The target is a DUF2249 domain-containing protein from Duganella, possibly just one domain of it.

Target sequence: MNSALAPGASSRLLDVGGLEPPEPMVRILEALDTLAPPERLRVLIDREPVPLYRILLRNGYQYHSAVTDEQRYQVTIWLADGA

Starting nanobody, numbered sequentially along the chain: QVQLVESGGGLVQAGGSLRLSCAASGNILRIFVAGWYRQTPGSQRELVATILLRASSNAGNTNYVDSVKGRFTISGDNAKNTVYLQMSSLKPEDTAVYYCNLLILDSADRKLYEYWGQGTQVTVSS

Predicted structure:
Amino acid sequence: MNSALAPGASSRLLDVGGLEPPEPMVRILEALDTLAPPERLRVLIDREPVPLYRILLRNGYQYHSAVTDEQRYQVTIWLADGA
Amino acid sequence: QVQLVESGGGLVQAGGSLRLSCAASGNILRIFVAGWYRQTPGSQRELVATILLRASSNAGNTNYVDSVKGRFTISGDNAKNTVYLQMSSLKPEDTAVYYCNLLILDSADRKLYEYWGQGTQVTVSS
């Protein structure tokens, strides 16, 4: 039972807005290298990173995607417990 | 470009072991994600195992389909651009064509590409 966006939860912000492909994906995948429970990775990105979702699920991560007020995306990523 | 060469398949008795290899060559900066898939005739390709490879080590987060947990191990060697599947305690139901799938950062244009191997047959006799 996880609260993905609880206030005060341990999280790391990664803003990849304004970057040219493939740099947003590269930086996200590199950040996952050091991600461990209970930390969550909060990604700000200009376009919905649909290809990333398959990679995350296949590798035991969960995510929550939301559109921001500025029509950008915030994708919160964490390692699924007991995967 | 990038080429994948799979090896290590073959015929093996139930309870036996095989080690599959997937060697990538060409314009490779880094392999980010590797997976092994398998397919039997008339079925869709099934994910078997994945690894998210770390830049500084051959370790990474792994995930397995339930039917192979405890029996199969995926691993990588970034220095050799090679990914492995160690298969132990093989069962007849593991009989399939096995394919490797790699997400690679290409050194020539710095773009990410997904590559598939040609497949290698694994046949487990009862």
């Amino acid at each position: 039972m996880n609260s993905a966006l609880a206030p005060g939860a341990s999280s790391r912000l990664l803003d990849v807005g304004g970057l040219e492909p493939p740099e947003p994906m590269v930086r996200i995948l590199e950040a996952l290298d050091t991600l461990a429970p209970p930390e969550r990775l909060r990604v700000l990105i200009d376009r919905e990173p649909v290809p990333l979702y398959r990679i995350l699920l296949r590798n035991g991560y969960q995510y929550h995607s939301a559109v921001t007020d500025e029509q950008r995306y915030q994708v919160t990523i964490w390692l699924a417990d007991g995967a | 470009q990038v080429q994948l060469v799979e090896s290590g398949g073959g015929l093996v008795q139930a309870g036996g072991s095989l080690r599959l290899s997937c060697a990538a060559s060409g314009n490779i900066l880094r392999i980010f994600v590797a997976g092994w898939y398998r397919q039997t005739p008339g079925s869709q390709r099934e994910l078997v195992a994945t690894i998210l490879l770390r830049a500084s080590s051959n370790a990474g987060n792994t995930n397995y389909v339930d039917s192979v947990k405890g029996r199969f191990t995926i691993s990588g060697d970034n220095a050799k651009n090679t990914v492995y599947l160690q298969m132990s305690s093989l069962k007849p139901e593991d009989t399939a064509v096995y394919y490797c799938n790699l997400l690679i950062l290409d050194s020539a244009d710095r773009k990410l590409y997904e590559y598939w191997g040609q497949g290698t047959q694994v046949t487990v006799s009862s």

All structures and binding outcomes here are computer predictions, not measurements.

## Variant 1: A55I

Is A55I, in the binder's CDR2, bad news for predicted binding?

Result: Yes, it is bad news. A55 only grazes target D33, while the bulkier isoleucine forms a hydrogen bond to D33 through its backbone. That added contact does not explain the loss. The starting design remains the reference, the best design so far.

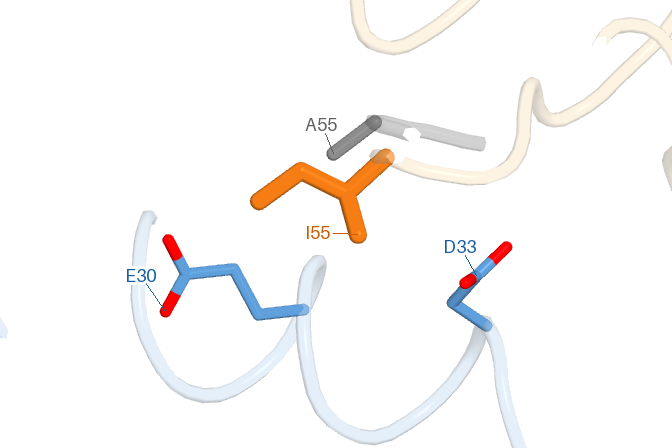
A55I near target E30 and D33, with the old side chain in gray, the new one in orange and target residues in blue. Throughout, dashed lines are the polar contacts of just the one model drawn; the text counts only contacts that most of the models share.

## Variant 2: I51T, R54A, A55I, S56T

Does combining I51T, R54A, A55I and S56T in CDR2 bring stronger predicted binding?

Result: Yes, stronger binding is predicted. Binder position 54 gives up its salt bridge with target D33 but still rests against it. Binder I55 makes the backbone hydrogen bond to D33 and now also lies against target E30. Positions 51 and 56 make little or no contact. Since A55I loses alone, its neighbors seem to matter, perhaps by letting the loop settle differently. All four mutations enter the reference.

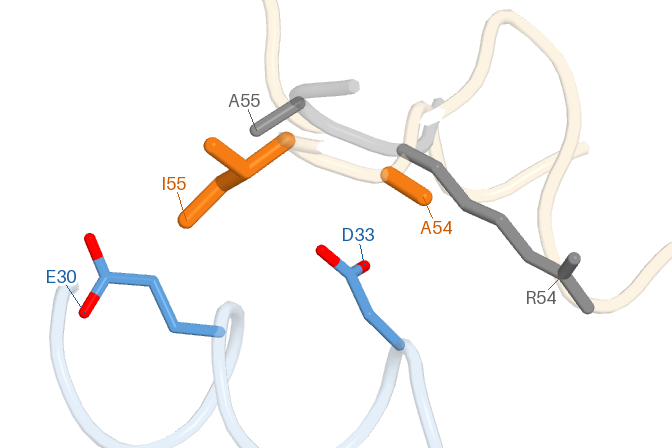
R54A and A55I with target E30 and D33.

## Variant 3: F32W, T51S, L53Y, I55S

What is the net predicted effect of F32W in CDR1 with T51S, L53Y and I55S in CDR2?

Result: A large net loss. In the reference, binder F32 covers target V26 and L29, binder I55 meets E30 and D33, and binder T51 and L53 are peripheral. The variant has no reliably placed complex, so there are no new contacts to compare and no single mutation to blame.

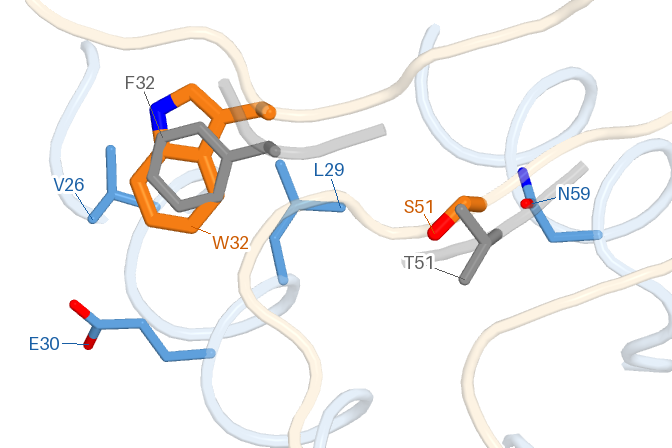
F32W and T51S with target V26, L29, E30 and N59.

## Variant 4: F32Y, N101R, L103M

Is F32Y, together with N101R and L103M in CDR3, bad news for modelled binding?

Result: Yes, very bad news. Binder Y32 keeps target V26 and L29 and adds a hydrogen bond to E30, while binder M103 makes firmer contact with target I55. But binder R101 puts a positive charge near target R54 and R58, where asparagine only brushed R58. Repulsion is a plausible cause, though it is not tested alone.

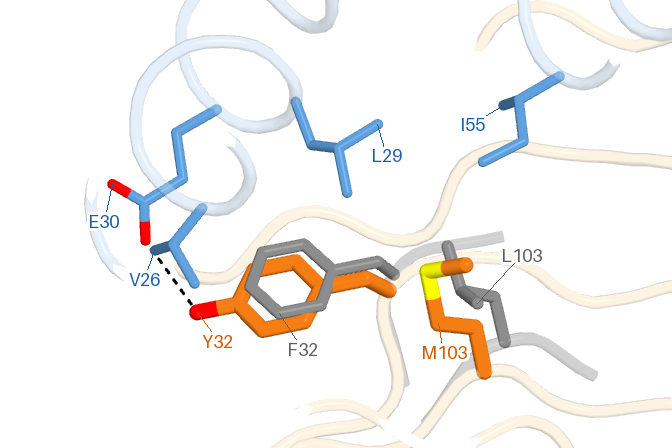
F32Y and L103M with target V26, L29, E30 and I55.

## Variant 5: F32L, I55T, L112A, E114Y

Do F32L and I55T, with L112A and E114Y in CDR3, strengthen predicted binding?

Result: No, it weakens. Binder position 32 keeps target L29 but loses V26, position 112 leaves target P22 and M25, and position 114 trades salt bridges with target R54 and R58 for packing against target R54 and I55. Binder T55 hydrogen-bonds to D33 and new packing appears elsewhere, but apparently not enough to replace the lost nonpolar cover and charge pairing.

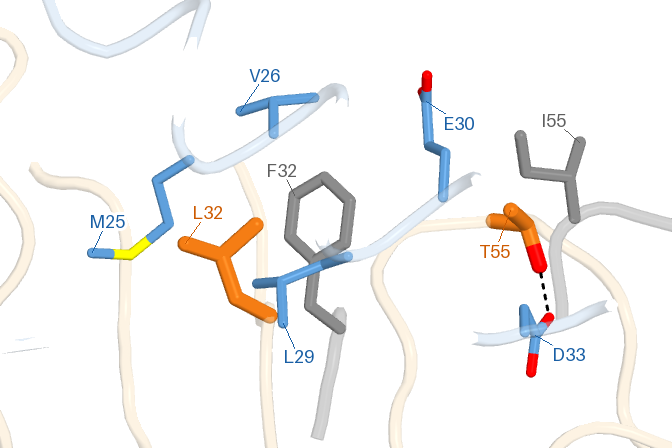
I55T and F32L with target M25, V26, L29, E30 and D33.

## Variant 6: F32M, I104V, Y113E

What is the net effect on computed binding of F32M with I104V and Y113E in CDR3?

Result: A net gain. Binder M32 covers target V26 and L29 as phenylalanine did, and positions 104 and 113 have no lasting contact before or after. Nearby, binder V33 now reaches L29 and binder L105 reaches V26. Flexible methionine may let its neighbors close around this hydrophobic patch, but the credit belongs to the set, which becomes part of the reference.

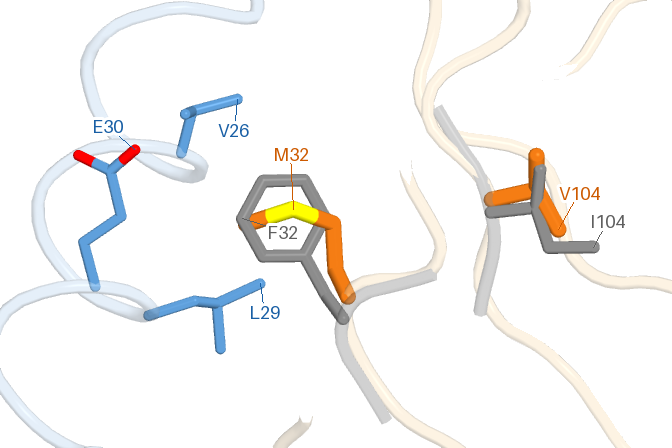
F32M and I104V with target V26, L29 and E30.

## Variant 7: T50E

Is T50E, in CDR2, bad news for predicted binding?

Result: Yes, very bad news. Binder T50 hydrogen-bonds to target N59 and the backbone of target R58. Glutamate keeps a bond to N59 and forms a salt bridge with R58, but loses the backbone bond, and binder V33 leaves target L29. The longer, charged side chain may fit poorly where threonine sits close to the target's main chain.

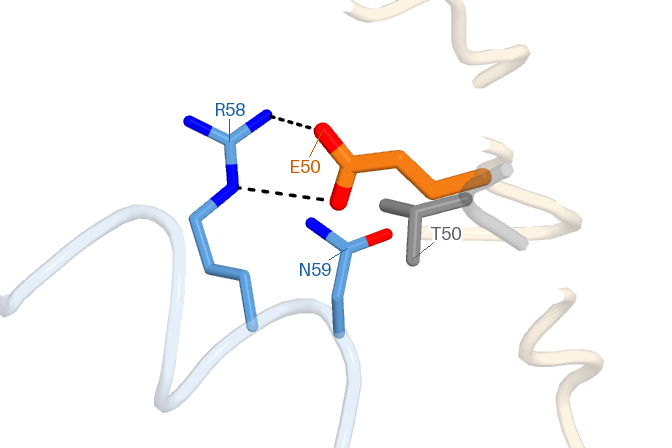
T50E with target R58 and N59.

## Variant 8: L52S, A59R, L105M

Do L52S and A59R in CDR2, with L105M in CDR3, give stronger predicted binding?

Result: No, it weakens sharply, and the binder shifts on the target. Binder L52 nestles against target L32 and Y61, whereas serine just skims L29. Binder position 105 moves from target V26 to P21 and P22, and binder position 59 stays marginal. The salt bridge from binder R30 to target E30 disappears, as do the contacts of binder L47 and T50 with target R58. Removing the leucine at 52 may have unseated the interface.

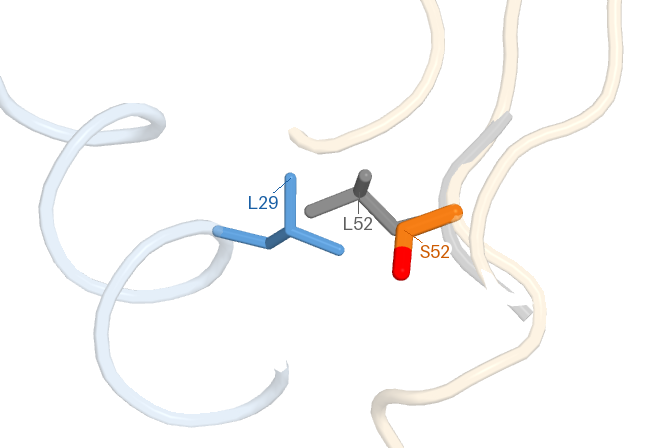
L52S with target L29, the old binder overlaid on the new pose.

## Variant 9: L52Q

What is the net predicted effect of L52Q alone?

Result: A large net loss. Glutamine stays against target Y61 and hydrogen-bonds to it and to the backbone of target L29, but gives up leucine's contact with target L32. Binder V33 and L47 also lose their hold on target L29 and R58, respectively. This site seems to prefer a hydrophobic side chain, even when a polar one finds partners.

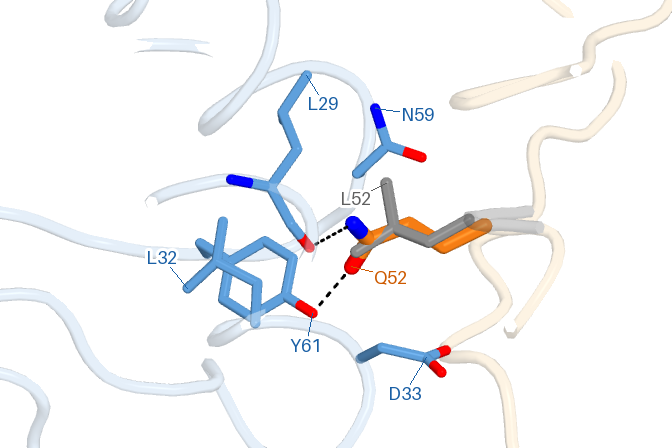
L52Q with target L29, L32, D33, N59 and Y61.

## Variant 10: T50G

Is T50G bad news for computed binding?

Result: Yes, it is bad news. Without a side chain, binder position 50 loses its hydrogen bonds to target N59 and the R58 backbone. The backbone of binder T51 picks up a bond to N59, which apparently does not make up for them. Avoiding glutamate's bulk is not enough, so threonine itself seems to contribute.

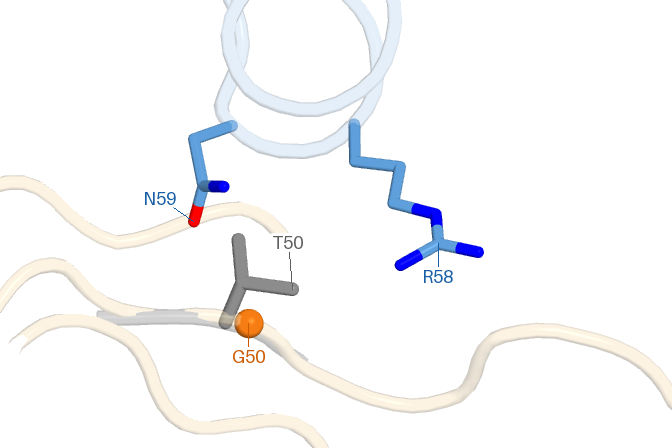
T50G with target R58 and N59.

## Variant 11: R30Y

Does R30Y, in CDR1, bring stronger predicted binding?

Result: No, it weakens greatly. Binder R30 lies along target E30 and forms a salt bridge with it, while tyrosine finds no stable contact. As this mutation comes alone, it is good evidence that the long, positively charged side chain matters here.

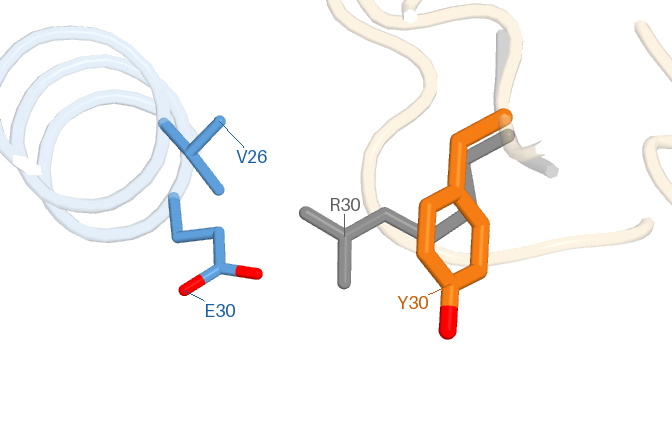
R30Y with target V26 and E30.

## Variant 12: T50P

What is the net effect of T50P on modelled binding?

Result: A large net loss. Proline has no hydroxyl to keep threonine's hydrogen bonds with target R58 and N59. The damage extends into the binder's framework: N61 loses its hydrogen bond to target Y61, and N63 lets go of target R58 and N59. The rigid ring may also distort the local backbone, which could explain why it fares worse than glycine.

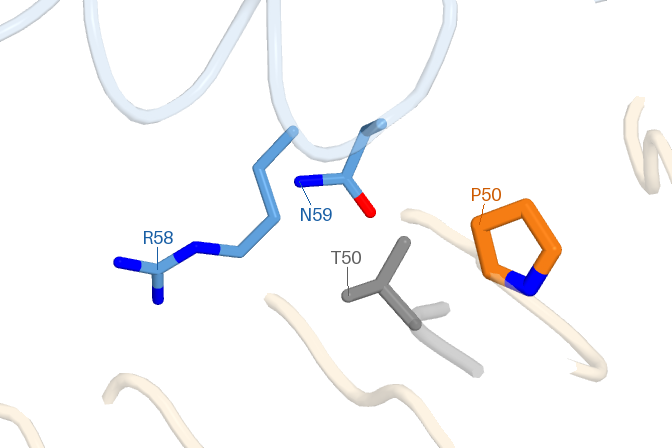
T50P with target R58 and N59.

## Variant 13: K111E

Is K111E, in CDR3, bad news for predicted binding?

Result: No, it is good news. Lysine makes no lasting contact, and glutamate only brushes target P22. The new contacts are elsewhere: binder T56 hydrogen-bonds to target D33, and binder N61 forms a backbone-to-backbone bond with it. The charge reversal may act indirectly, but the local contacts do not show how. K111E joins the reference.

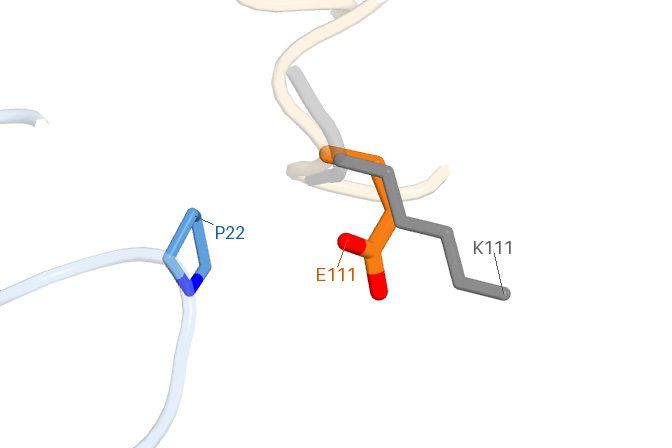
K111E with target P22.

## Variant 14: M32F, L53S, R110P, L112F

Do M32F and L53S, with R110P and L112F in CDR3, strengthen predicted binding?

Result: No, it falls steeply. Binder F32 keeps target V26 and L29, binder S53 gains a hydrogen bond to D33, and position 110 still only grazes P22. Binder F112 adds L29 to leucine's contacts with P22, M25 and V26. Despite some further gains, binder V33, L47 and L52 lose packing against target L29, R58 and D33, respectively. The added aromatic rings may crowd the patch, though the proline could also be responsible.

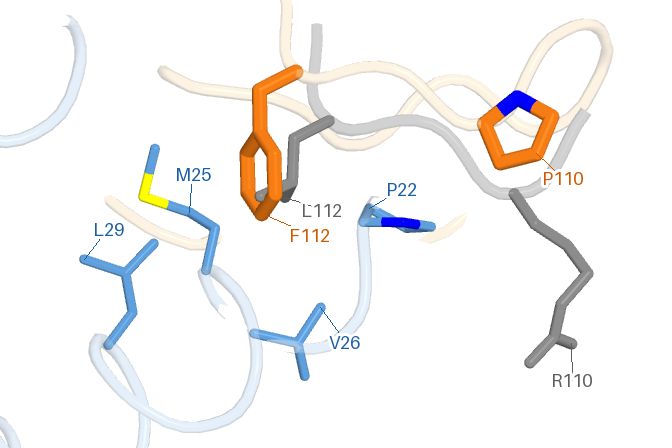
L112F and R110P with target P22, M25, V26 and L29.

## Variant 15: S57E, S107E, A108L

What is the net predicted effect of S57E in CDR2 with S107E and A108L in CDR3?

Result: Essentially no net effect. None of these binder positions holds a contact with the target before or after, which probably explains why extra charge and bulk are tolerated. The reference is unchanged.

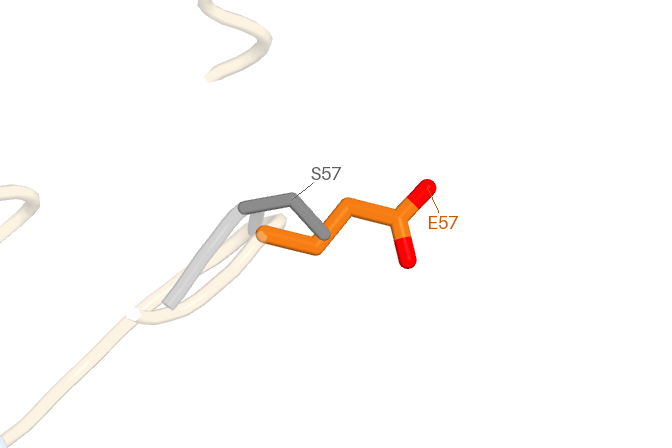
S57E, with no target residue close enough to draw.

## Variant 16: D106L

Is D106L, in CDR3, bad news for computed binding?

Result: No, it is neither good nor bad. Neither side chain engages the target. Binder N61 gains contact with target L79 but loses its backbone-to-backbone bond with D33, and binder L105 leaves target V26. These changes seem to balance out, and D106 stays.

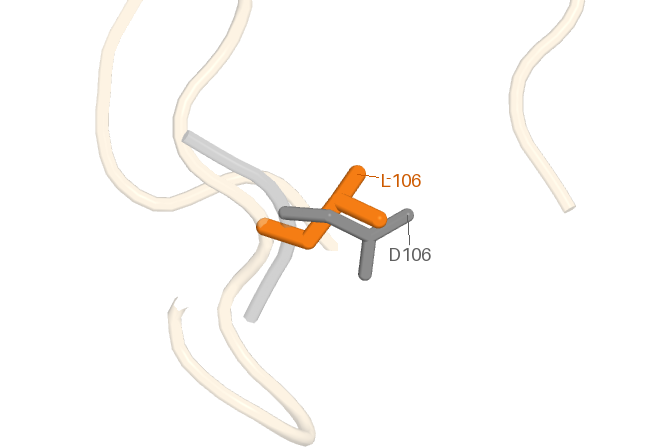
D106L, with no target residue near enough to show.

## Variant 17: L52H, L53F, L112F

Do L52H, L53F and L112F together bring stronger predicted binding?

Result: No, it weakens markedly. Binder L52 now lies against target D33, N59 and Y61, and histidine keeps only Y61 of these while adding target L32. Binder F53 is out of contact, and F112 holds target P22 and M25 but not V26. Binder L47 and T50 lose contacts with target R58, and binder A54 loses its backbone bond to D33. This fits a preference for leucine at 52 and 112, without separating their roles.

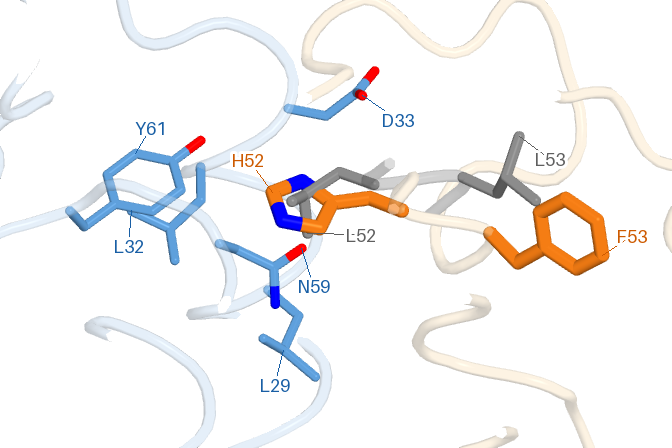
L52H and L53F with target L29, L32, D33, N59 and Y61.

## Variant 18: T50D, L52G, T56Y, E114D

What is the net predicted effect of T50D, L52G, T56Y and E114D?

Result: A large net loss, with the binder in a different pose. Binder D50 swaps threonine's hydrogen bonds for a salt bridge with target R58, and G52 replaces leucine's packing with a backbone bond to R58. Binder Y56 leaves target D33 for L29, and the shorter D114 pairs with target R54 but no longer R58. Several anchors change at once, so the blame cannot be divided.

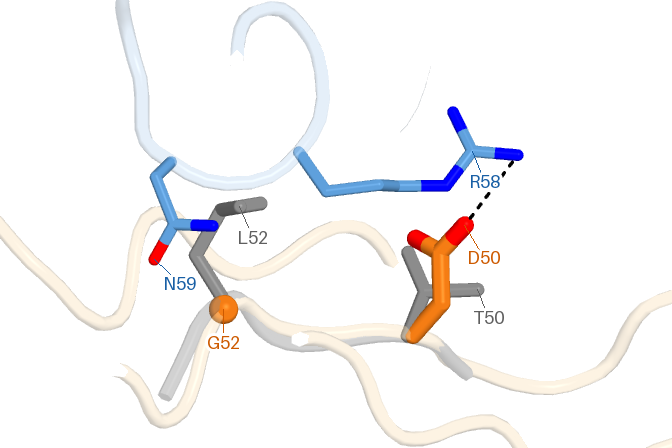
L52G and T50D with target R58 and N59, the old binder overlaid on the new pose.

## What this target wants

The best design is variant 13, which carries F32M, I51T, R54A, A55I, S56T, I104V, K111E and Y113E. It is predicted to bind far better than the start, with a confidently modelled interface.

Final sequence: QVQLVESGGGLVQAGGSLRLSCAASGNILRIMVAGWYRQTPGSQRELVATTLLAITSNAGNTNYVDSVKGRFTISGDNAKNTVYLQMSSLKPEDTAVYYCNLLVLDSADRELEEYWGQGTQVTVSS

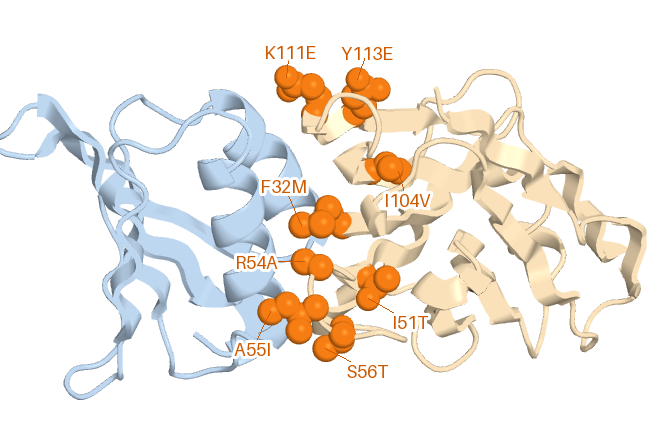
The final complex, with the target in pale blue, the binder in pale orange and side chains that differ from the start as orange spheres.

The predictions favor nonpolar, non-aromatic cover for target P22, M25, V26 and L29, supplied by binder M32, V33, L105 and L112, though the evidence comes from combined mutations. They also favor opposite charges beside this patch: binder R30 for target E30 and, less directly tested, binder E114 for target R54 and R58.

In CDR2, the favored residues are a small hydroxyl-bearing threonine at 50, bonding to target N59 and the R58 backbone, and a hydrophobic leucine at 52 against target Y61. Binder A54, I55 and T56 gather around target D33 with backbone hydrogen bonds, and framework residues L47, N61 and N63 extend the interface. Glutamate is preferred to lysine at binder position 111, while 57 and 106 to 108 appear tolerant.

The predictions argue against replacing binder R30, T50 or L52, and suggest avoiding positive charge near target R54 and R58. A new salt bridge or hydrogen bond is no guarantee of a predicted gain, especially when it displaces contacts that already fit.